The target was the sporulation and cell division repeat protein from Enterobacterales, possibly a single domain of it: MEPPKPKVEAPPAPKPEPKPVVEEKAAPTGKAYVVQLGALKNADKVNEIVGKLRGAGYRVYTSPSTPVQGKITRILVGPDASKDKLKGSLGELKQLSGLSGVVMGYTPN

The starting binder was a nanobody, numbered here sequentially along its chain: QVQLVETGGGLVQPGGSLRLSCTASGFSSDRDAMTWYRQAPGKQRELVAVISHNGNNTNYTDSVRGRFTISRDNTKNMVYLQMNSLKPEDTAVYYCNVGLSNSWGQGTQVTVSS

Predicted structure:
Amino acid sequence: MEPPKPKVEAPPAPKPEPKPVVEEKAAPTGKAYVVQLGALKNADKVNEIVGKLRGAGYRVYTSPSTPVQGKITRILVGPDASKDKLKGSLGELKQLSGLSGVVMGYTPN
Amino acid sequence: QVQLVETGGGLVQPGGSLRLSCTASGFSSDRDAMTWYRQAPGKQRELVAVISHNGNNTNYTDSVRGRFTISRDNTKNMVYLQMNSLKPEDTAVYYCNVGLSNSWGQGTQVTVSS
Repeated sequence: MEPPKPKVEAPPAPKPEPKPVVEEKAAPTGKAYVVQLGALKNADKVNEIVGKLRGAGYRVYTSPSTPVQGKITRILVGPDASKDKLKGSLGELKQLSGLSGVVMGYTPN
Repeated sequence: QVQLVETGGGLVQPGGSLRLSCTASGFSSDRDAMTWYRQAPGKQRELVAVISHNGNNTNYTDSVRGRFTISRDNTKNMVYLQMNSLKPEDTAVYYCNVGLSNSWGQGTQVTVSS
């Protein structure tokens, strides 16, 4: 039983008083995150990368959902509730895709 | 295009349980991640749970972790959300979604009230 029970009872010592505890305001719940892995105009390369990522078990998505040669297709991984989990995946994502991704917030439309 | 139908909502007392179902049609969902979101009045849709195409990679927002379980049955093209220990704060319309699509069903209302 470790107790500090400090009582600081001086007249107004401003610094002080902690209310104990703490409940820091929690990080906002329900936030979603994705990795934007890259944006490519080569549709065959997009399909190759998506296949590798799906084979490794990642939740992968493209925008637009059907890549068109010559038009930008974005490759994204997610969504996920954990920003840190996605950050931890960036190394393997780079190994599989050749792309350095960026973790960003995601708001569903 | 993809069509999603959510069912299983209802009125329940705090501490109760509900199981939501999401039926997908017009595509084979076994290649896509699925997500449950919820939206309370006046708020943005928020992420609740995600599941990978094969069911082996899941995650949850912190406020439901340990109480909600997402699962899927790819032979039936179904995704489920088992909700236990429901709280008034879980009151919302619940939506499922494929990947990061902008296509939404009507949702199913969950109301948790004494």

Every effect on binding described below came from a computed score of a modelled structure, not from an experiment.

## Variant 1: positions 52 and 100

Ser52→Asn in CDR2 and Leu100→Asp in CDR3 together made predicted affinity far lower, and the starting design remained the running best. Ser52 had rested against the target's Arg59, while Leu100 had occupied a hydrophobic patch formed by target residues Val34, Tyr61, Leu76, Pro79 and Tyr106. The variant could not be placed reliably, so its contacts were unknown. Burying a carboxylate in that patch would be costly, which made aspartate the likelier cause.

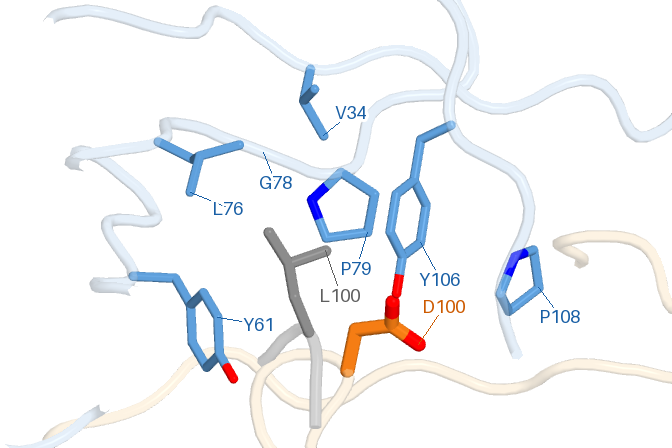
Leu100→Asp overlaid on the earlier pose near target Val34, Tyr61, Leu76 and Tyr106, with the old side chain gray, the new one orange and target residues blue. Here and below, any dashes link polar atoms that lie close in one sampled model; the text counts only contacts that most of the models share.

## Variant 2: positions 52 and 59

Pairing Ser52→Asn with Asn59→Gly left predicted affinity essentially unchanged, and neither was kept. Asn52 preserved the contact with target Arg59 and added a hydrogen bond to the backbone of target Gly57, while binder Trp104 reached target Asn109. However, glycine gave up the hydrogen bond from Asn59 to target Asp80, and binder Thr61 lost its bond to the backbone of target Gly30. The gains and losses may have cancelled.

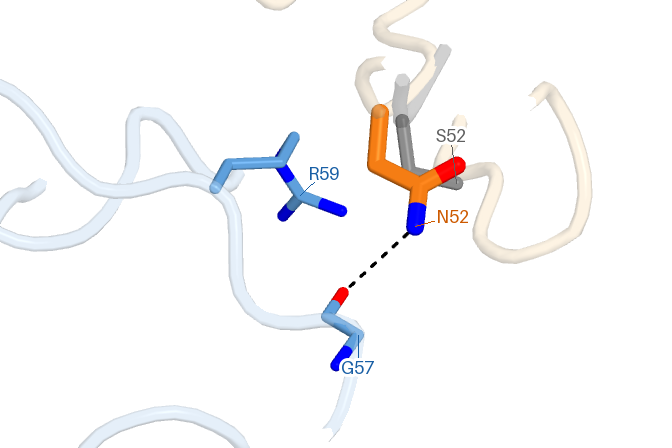
Ser52→Asn beside target Gly57 and Arg59.

## Variant 3: positions 50 and 100

The variant carrying Val50→Asp and Leu100→Ser was far inferior by the score. Val50, in CDR2, had lain against target Arg59 and Pro79, adjoining the patch covered by binder Leu100. No dependable binding geometry emerged. Exchanging both nonpolar side chains for small polar ones probably removed more hydrophobic contact than any attraction between aspartate and the target's arginine could repay.

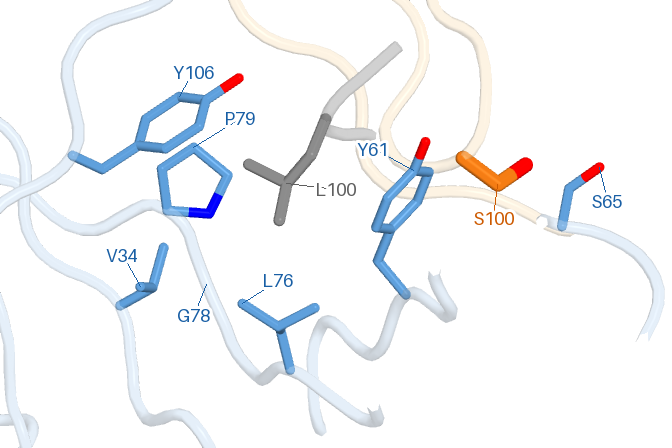
Leu100→Ser superimposed on the earlier pose, among target Val34, Tyr61, Leu76, Pro79 and Tyr106.

## Variant 4: positions 31 and 52

With Arg31→Tyr and Ser52→Arg, the modelled interaction was about as strong as before, and the running best stood. In CDR1, Arg31 had hydrogen-bonded through its backbone to target Arg54 while holding a like charge near it; tyrosine leaned on target Tyr61 instead. Arg52 kept serine's contact with target Arg59, so one repulsion was perhaps traded for another. Binder Asp32 also met that arginine, but Val50 and His53 lost their contacts with target Pro79 and Arg54, respectively.

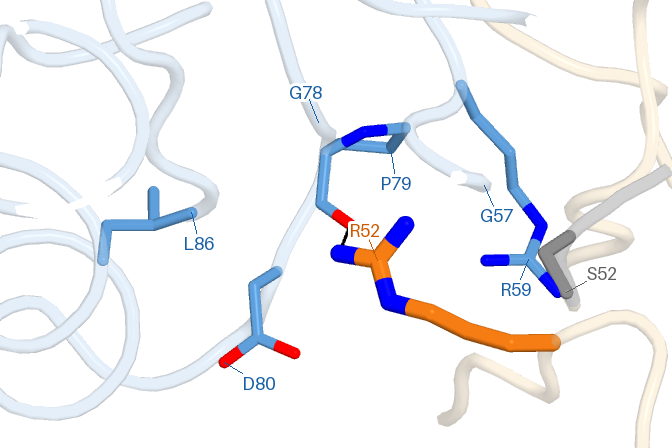
Ser52→Arg with target Gly57, Arg59, Pro79 and Asp80.

## Variant 5: positions 33 and 59

Ala33→Asp combined with Asn59→His was expected to reduce affinity greatly. Ala33 had sat against target Arg59, and binder Asn59 had hydrogen-bonded to target Asp80. The new complex was too uncertain to inspect. Although aspartate complements arginine in charge, there may have been too little room for it at position 33, or the bulkier histidine may have failed to reproduce asparagine's bond.

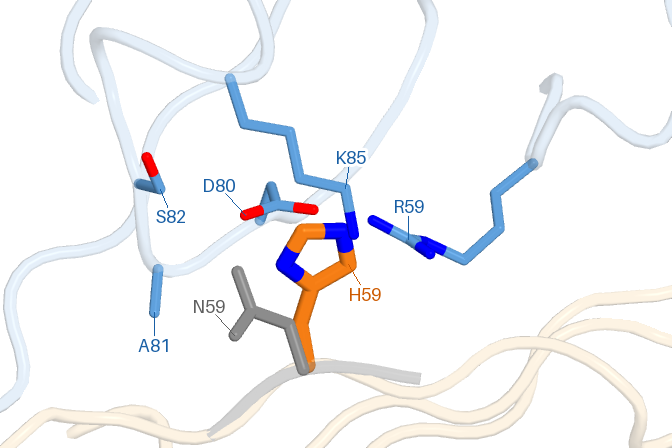
Asn59→His laid over the earlier pose, near target Arg59, Asp80 and Lys85.

## Variant 6: positions 31 and 32

After the adjacent CDR1 substitutions Arg31→Lys and Asp32→Tyr, the modelled interaction became much weaker. Both original residues had been near target Arg54, with Arg31 bonding to it through the backbone and Asp32 only grazing it. Keeping a positive charge while removing the neighbouring negative one plausibly worsened repulsion there, although the prediction gave no trustworthy structure against which to check this.

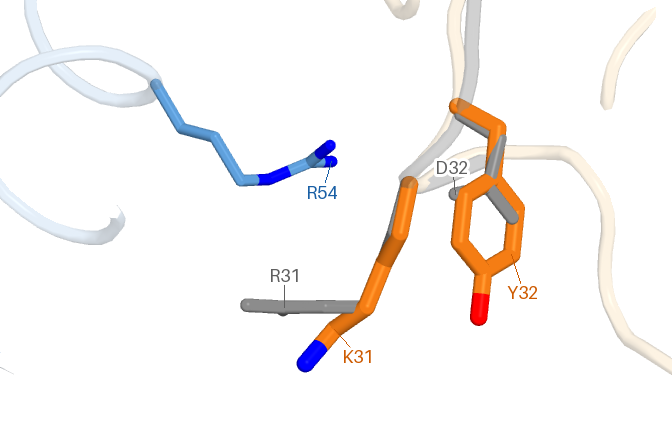
Arg31→Lys and Asp32→Tyr on the earlier pose, beside target Arg54.

## Variant 7: positions 59 and 99

Predicted affinity was far lower for Asn59→Ile with Gly99→Trp. Isoleucine's side chain could not supply the hydrogen bond that Asn59 had made to target Asp80. Gly99, in CDR3, had lightly brushed target Tyr61 and Pro79, and an indole ring there may have crowded the interface or distorted the loop. With the variant's orientation unresolved, either substitution could have been responsible.

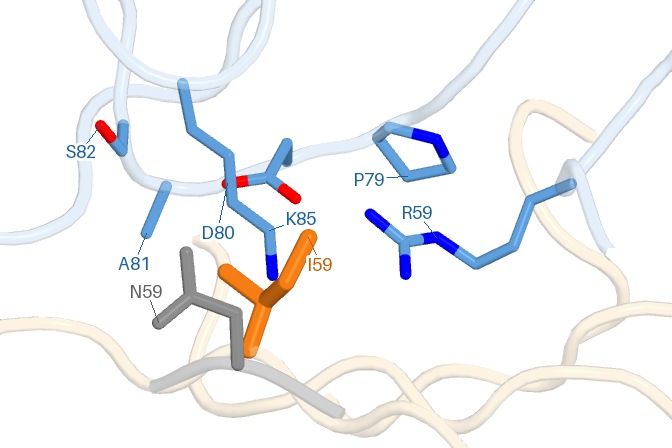
Asn59→Ile mapped onto the earlier pose, with target Arg59, Pro79, Asp80 and Lys85.

## Variant 8: positions 54 and 57

Introducing Asn54→Asp and Asn57→Asp into CDR2 gave a design that was greatly inferior by the score. Asn54 had made no persistent contact, whereas Asn57 had hydrogen-bonded to target Arg59 through both backbone and side chain. No credible complex was obtained, and the old contacts did not explain why, since aspartate can also bond to arginine. Repulsion from target Asp80 was one possibility.

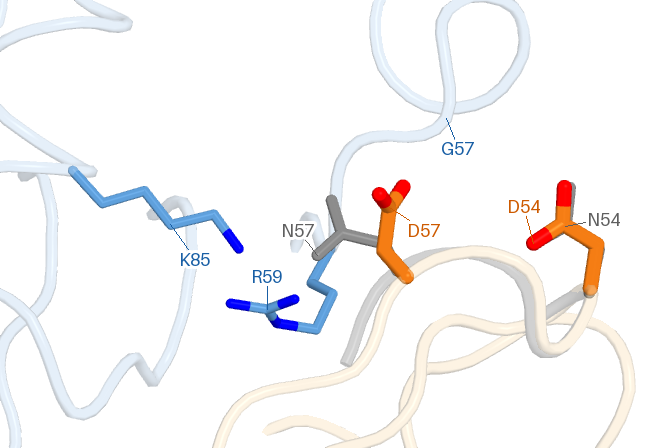
Asn54→Asp and Asn57→Asp overlaid on the earlier pose, near target Gly57, Arg59 and Lys85.

## Variant 9: positions 59 and 100

Asn59→Thr with Leu100→Asp weakened the modelled interaction severely and left the binding mode undefined. Threonine may have been too short to replace asparagine's bond to target Asp80. More suggestively, aspartate at position 100 had now accompanied a large loss with two different partners, consistent with the patch around target Leu76 and Pro79 disfavouring a charge.

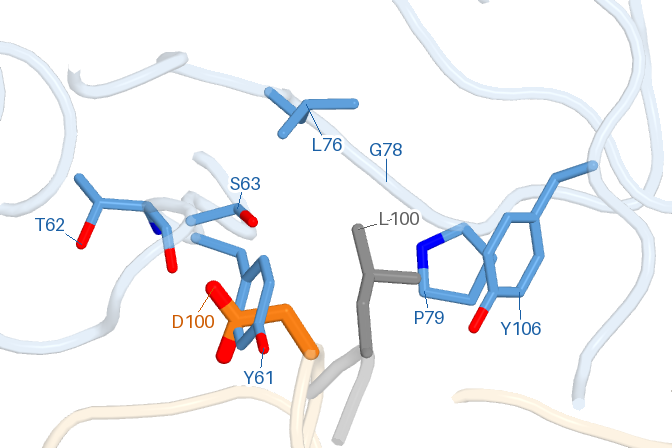
Leu100→Asp set on the earlier pose, among target Tyr61, Leu76, Pro79 and Tyr106.

## Variant 10: positions 31 and 100

Together, Arg31→Asp and Leu100→Arg were expected to reduce affinity sharply, so the starting design was still the running best. Aspartate should have relieved the like-charge pairing with target Arg54, but any benefit was hidden in a variant that could not be positioned with confidence. Arginine probably suited leucine's hydrophobic site poorly, suggesting that charge of either sign was unwelcome there.

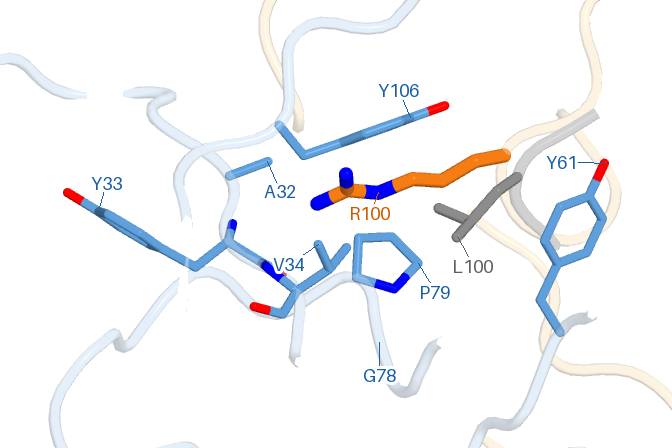
Leu100→Arg superimposed on the earlier pose, near target Val34, Tyr61, Pro79 and Tyr106.

## Variant 11: positions 33 and 56

Ala33→Gly with Asn56→Arg was superior by the score and became the running best. Alanine's contact with target Arg59 gave way to a faint one between glycine and target Tyr61, and binder Asn57 lost a hydrogen bond to the same arginine. Position 56, in CDR2, had no stable partner before or after. These contacts did not explain the gain, which might have reflected extra room or backbone freedom at position 33, or the added charge.

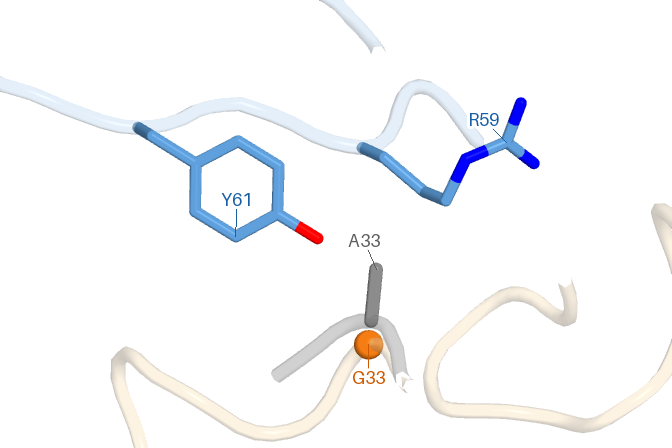
Ala33→Gly beside target Arg59 and Tyr61.

## Variant 12: positions 57 and 100

Adding Asn57→Tyr and Leu100→Phe made predicted affinity higher, and both were carried forward. In the running best, Asn57 had bonded to the backbone of target Gly57; tyrosine instead hydrogen-bonded to target Asp80 and lay against it and Lys85. Leucine had covered target Tyr61, Leu76, Pro79 and Tyr106, and phenylalanine extended this footprint to Val34 and Gly78. The ring appeared to fill the hydrophobic patch more completely, although its contribution could not be separated from that of Tyr57.

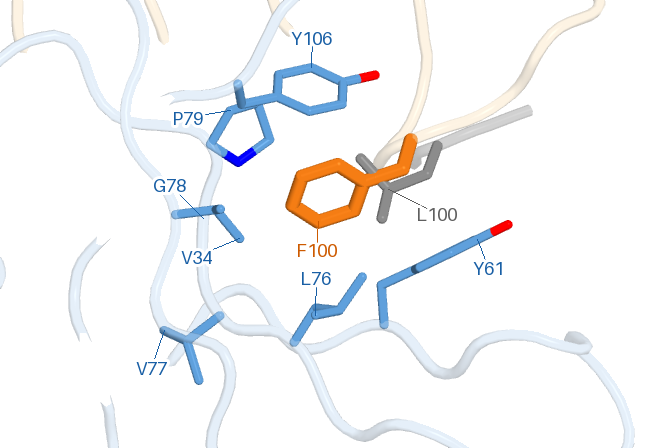
Leu100→Phe among target Val34, Tyr61, Leu76, Gly78, Pro79 and Tyr106.

## Variant 13: positions 50 and 52

The modelled interaction got much weaker with Val50→Thr and Ser52→Thr, and both were discarded. Valine's nonpolar contact with target Arg59 became a hydrogen bond, and Thr52 pressed against that arginine where serine had only skimmed it. Binder Glu46 also gained a bond to the backbone of target Gly30. The loss was therefore not evident from the contacts. Burying a hydroxyl at position 50, or fitting a branched residue at 52, may have cost more than the new bonds returned.

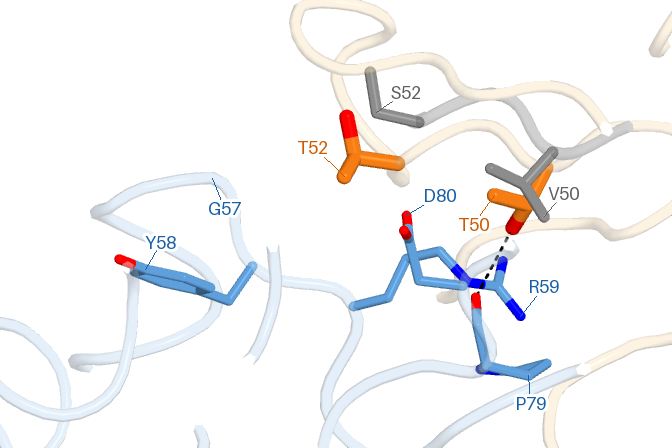
Val50→Thr and Ser52→Thr with target Gly57, Arg59, Pro79 and Asp80.

## Variant 14: positions 31 and 52

Arg31→Leu with Ser52→Asn was expected to enhance affinity greatly, and this variant became the running best. Arg31 no longer had a lasting contact in the preceding design, and leucine made only a marginal one with target Arg54. Asn52 turned serine's slight contact with target Arg59 into a firm one and hydrogen-bonded to the backbone of target Gly57. Binder Asp32 gained a hydrogen bond to target Tyr61.

Removing a positive charge near target Arg54 plausibly helped CDR1 settle. Asn52 had made the same contacts in variant 2 without a net gain, so any benefit from it seemed to depend on the accompanying residues.

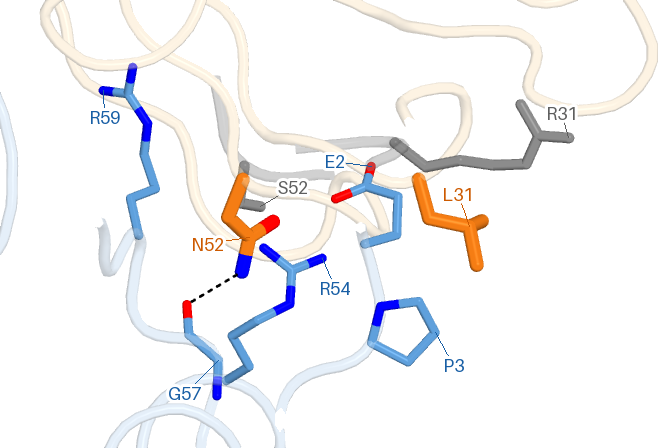
Arg31→Leu and Ser52→Asn near target Arg54, Gly57 and Arg59.

## Variant 15: positions 31 and 100

Leu31→Tyr and the reversion Phe100→Leu gave lower predicted affinity than the running best. Tyrosine, like Leu31, scarcely reached target Arg54, and Leu100 retained the hydrophobic patch except for target Gly78. Elsewhere, binder Asp32 lost both its salt bridge to target Arg54 and its hydrogen bond to target Tyr61, while binder Tyr57 parted from target Lys85. A disturbed CDR1 and a less completely filled patch could each have contributed.

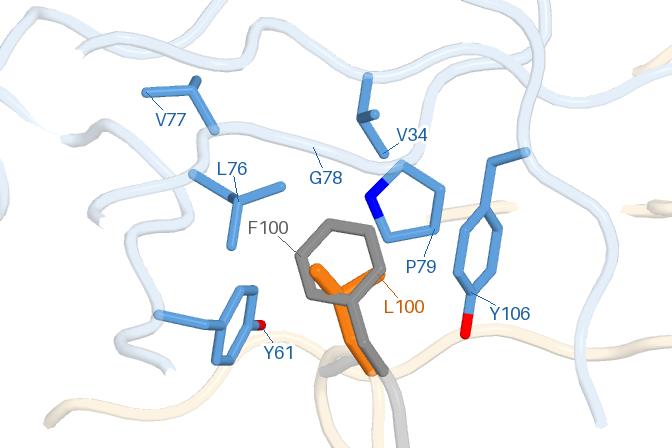
Phe100→Leu with target Val34, Tyr61, Leu76, Gly78, Pro79 and Tyr106.

## Variant 16: positions 50 and 53

By the score, Val50→Lys with His53→Glu was far inferior. Val50 had rested on target Arg59, and His53 had been only loosely in touch with target Arg54 and Gly57. The model did not settle on a reliable arrangement. Lysine would have brought a positive charge directly beside target Arg59, probably outweighing any attraction between the glutamate and target Arg54.

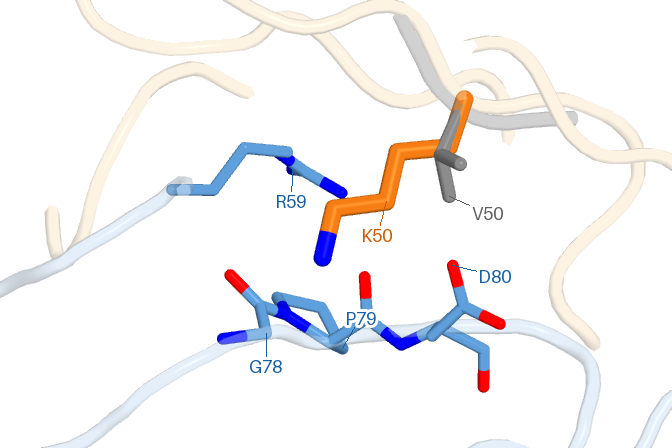
Val50→Lys laid over the earlier pose, beside target Arg59, Gly78, Pro79 and Asp80.

## Variant 17: positions 34 and 100

Met34→Trp and Phe100→Val made the modelled interaction far weaker. Methionine, in CDR1, had hardly met target Arg59, whereas tryptophan bonded to it through the backbone. Valine kept contact with target Tyr61, Pro79 and Tyr106 but fell short of Val34, Leu76 and Gly78, and binder Asp32 lost its bond and packing with target Tyr61. Hydrophobicity without sufficient reach seemed inadequate at position 100, though the bulky tryptophan may also have displaced CDR1.

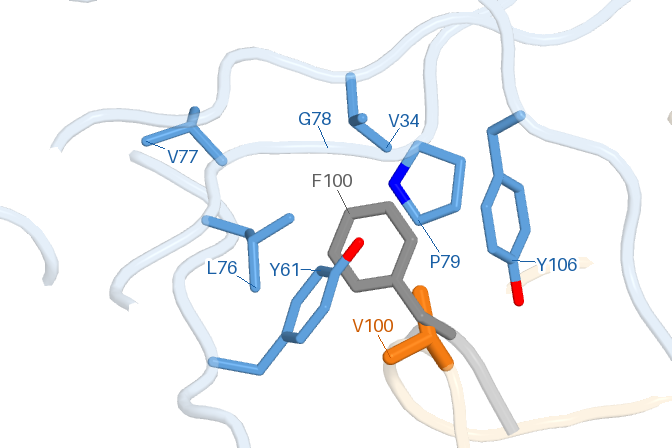
Phe100→Val among target Val34, Tyr61, Leu76, Gly78, Pro79 and Tyr106.

## Variant 18: positions 32 and 33

With Asp32→Asn and Gly33→Lys, predicted affinity was much lower, and the running best was retained. Asp32 had formed a salt bridge with target Arg54 and a hydrogen bond with target Tyr61, while Gly33 had lain just within reach of target Arg59 and Tyr61. The new contacts could not be established. Neutral asparagine cannot form a salt bridge, however, and lysine probably added both crowding and repulsion near target Arg59.

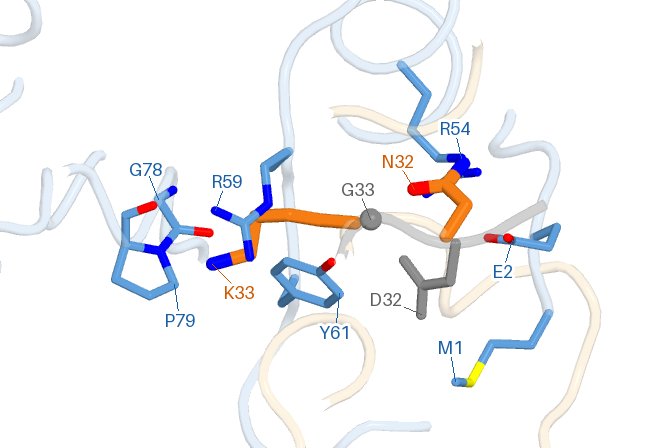
Asp32→Asn and Gly33→Lys on the earlier pose, near target Arg54, Arg59 and Tyr61.

## The overall best design and the target's preferences

Variant 14 was the best design overall, with a confidently modelled interface and far higher predicted affinity than the start. It carried Arg31→Leu, Ala33→Gly, Ser52→Asn, Asn56→Arg, Asn57→Tyr and Leu100→Phe.

Its sequence was: QVQLVETGGGLVQPGGSLRLSCTASGFSSDLDGMTWYRQAPGKQRELVAVINHNGRYTNYTDSVRGRFTISRDNTKNMVYLQMNSLKPEDTAVYYCNVGFSNSWGQGTQVTVSS

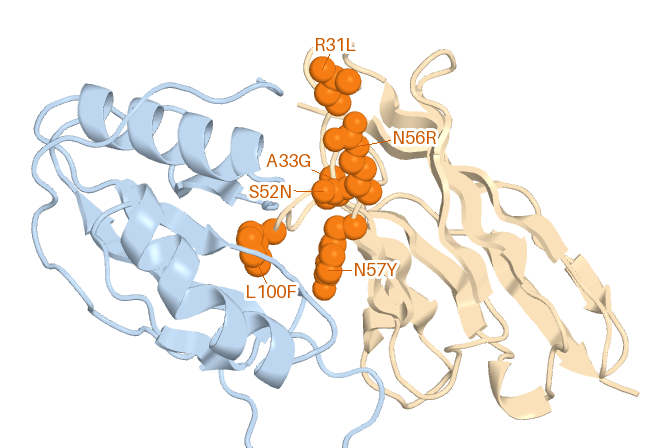
The whole final complex, with the target pale blue, the binder pale orange and side chains that differ from the start as orange spheres.

Because substitutions were always made in pairs, preferences at single positions remained inferences. The predictions favoured a large hydrophobic side chain at binder position 100, best represented by phenylalanine, on the patch formed by target Val34, Tyr61, Leu76, Gly78, Pro79 and Tyr106. Around target Arg59, they favoured compact, uncharged binder residues: Gly33, nonpolar Val50, and Asn52, which also bonded to the target backbone. The unaltered Thr35 supplied a hydrogen bond to that arginine.

Polar contacts flanked this centre. Binder Asp32 engaged target Arg54 and Tyr61, preferably with leucine beside it at position 31, and binder Tyr57 and Asn59 hydrogen-bonded to target Asp80. The framework, which was never varied, also contributed: Glu46, Leu47 and Thr61 met target Gly30, while Tyr37 and Trp104 lay against target Pro108.

The predictions disfavoured variants with a charged or small residue at position 100, a polar or charged one at 50, a larger charged one at 33, tryptophan at 99, or a replacement for Asp32. Neither adding acidic residues near the target's arginines nor gaining hydrogen bonds was enough to ensure higher predicted affinity.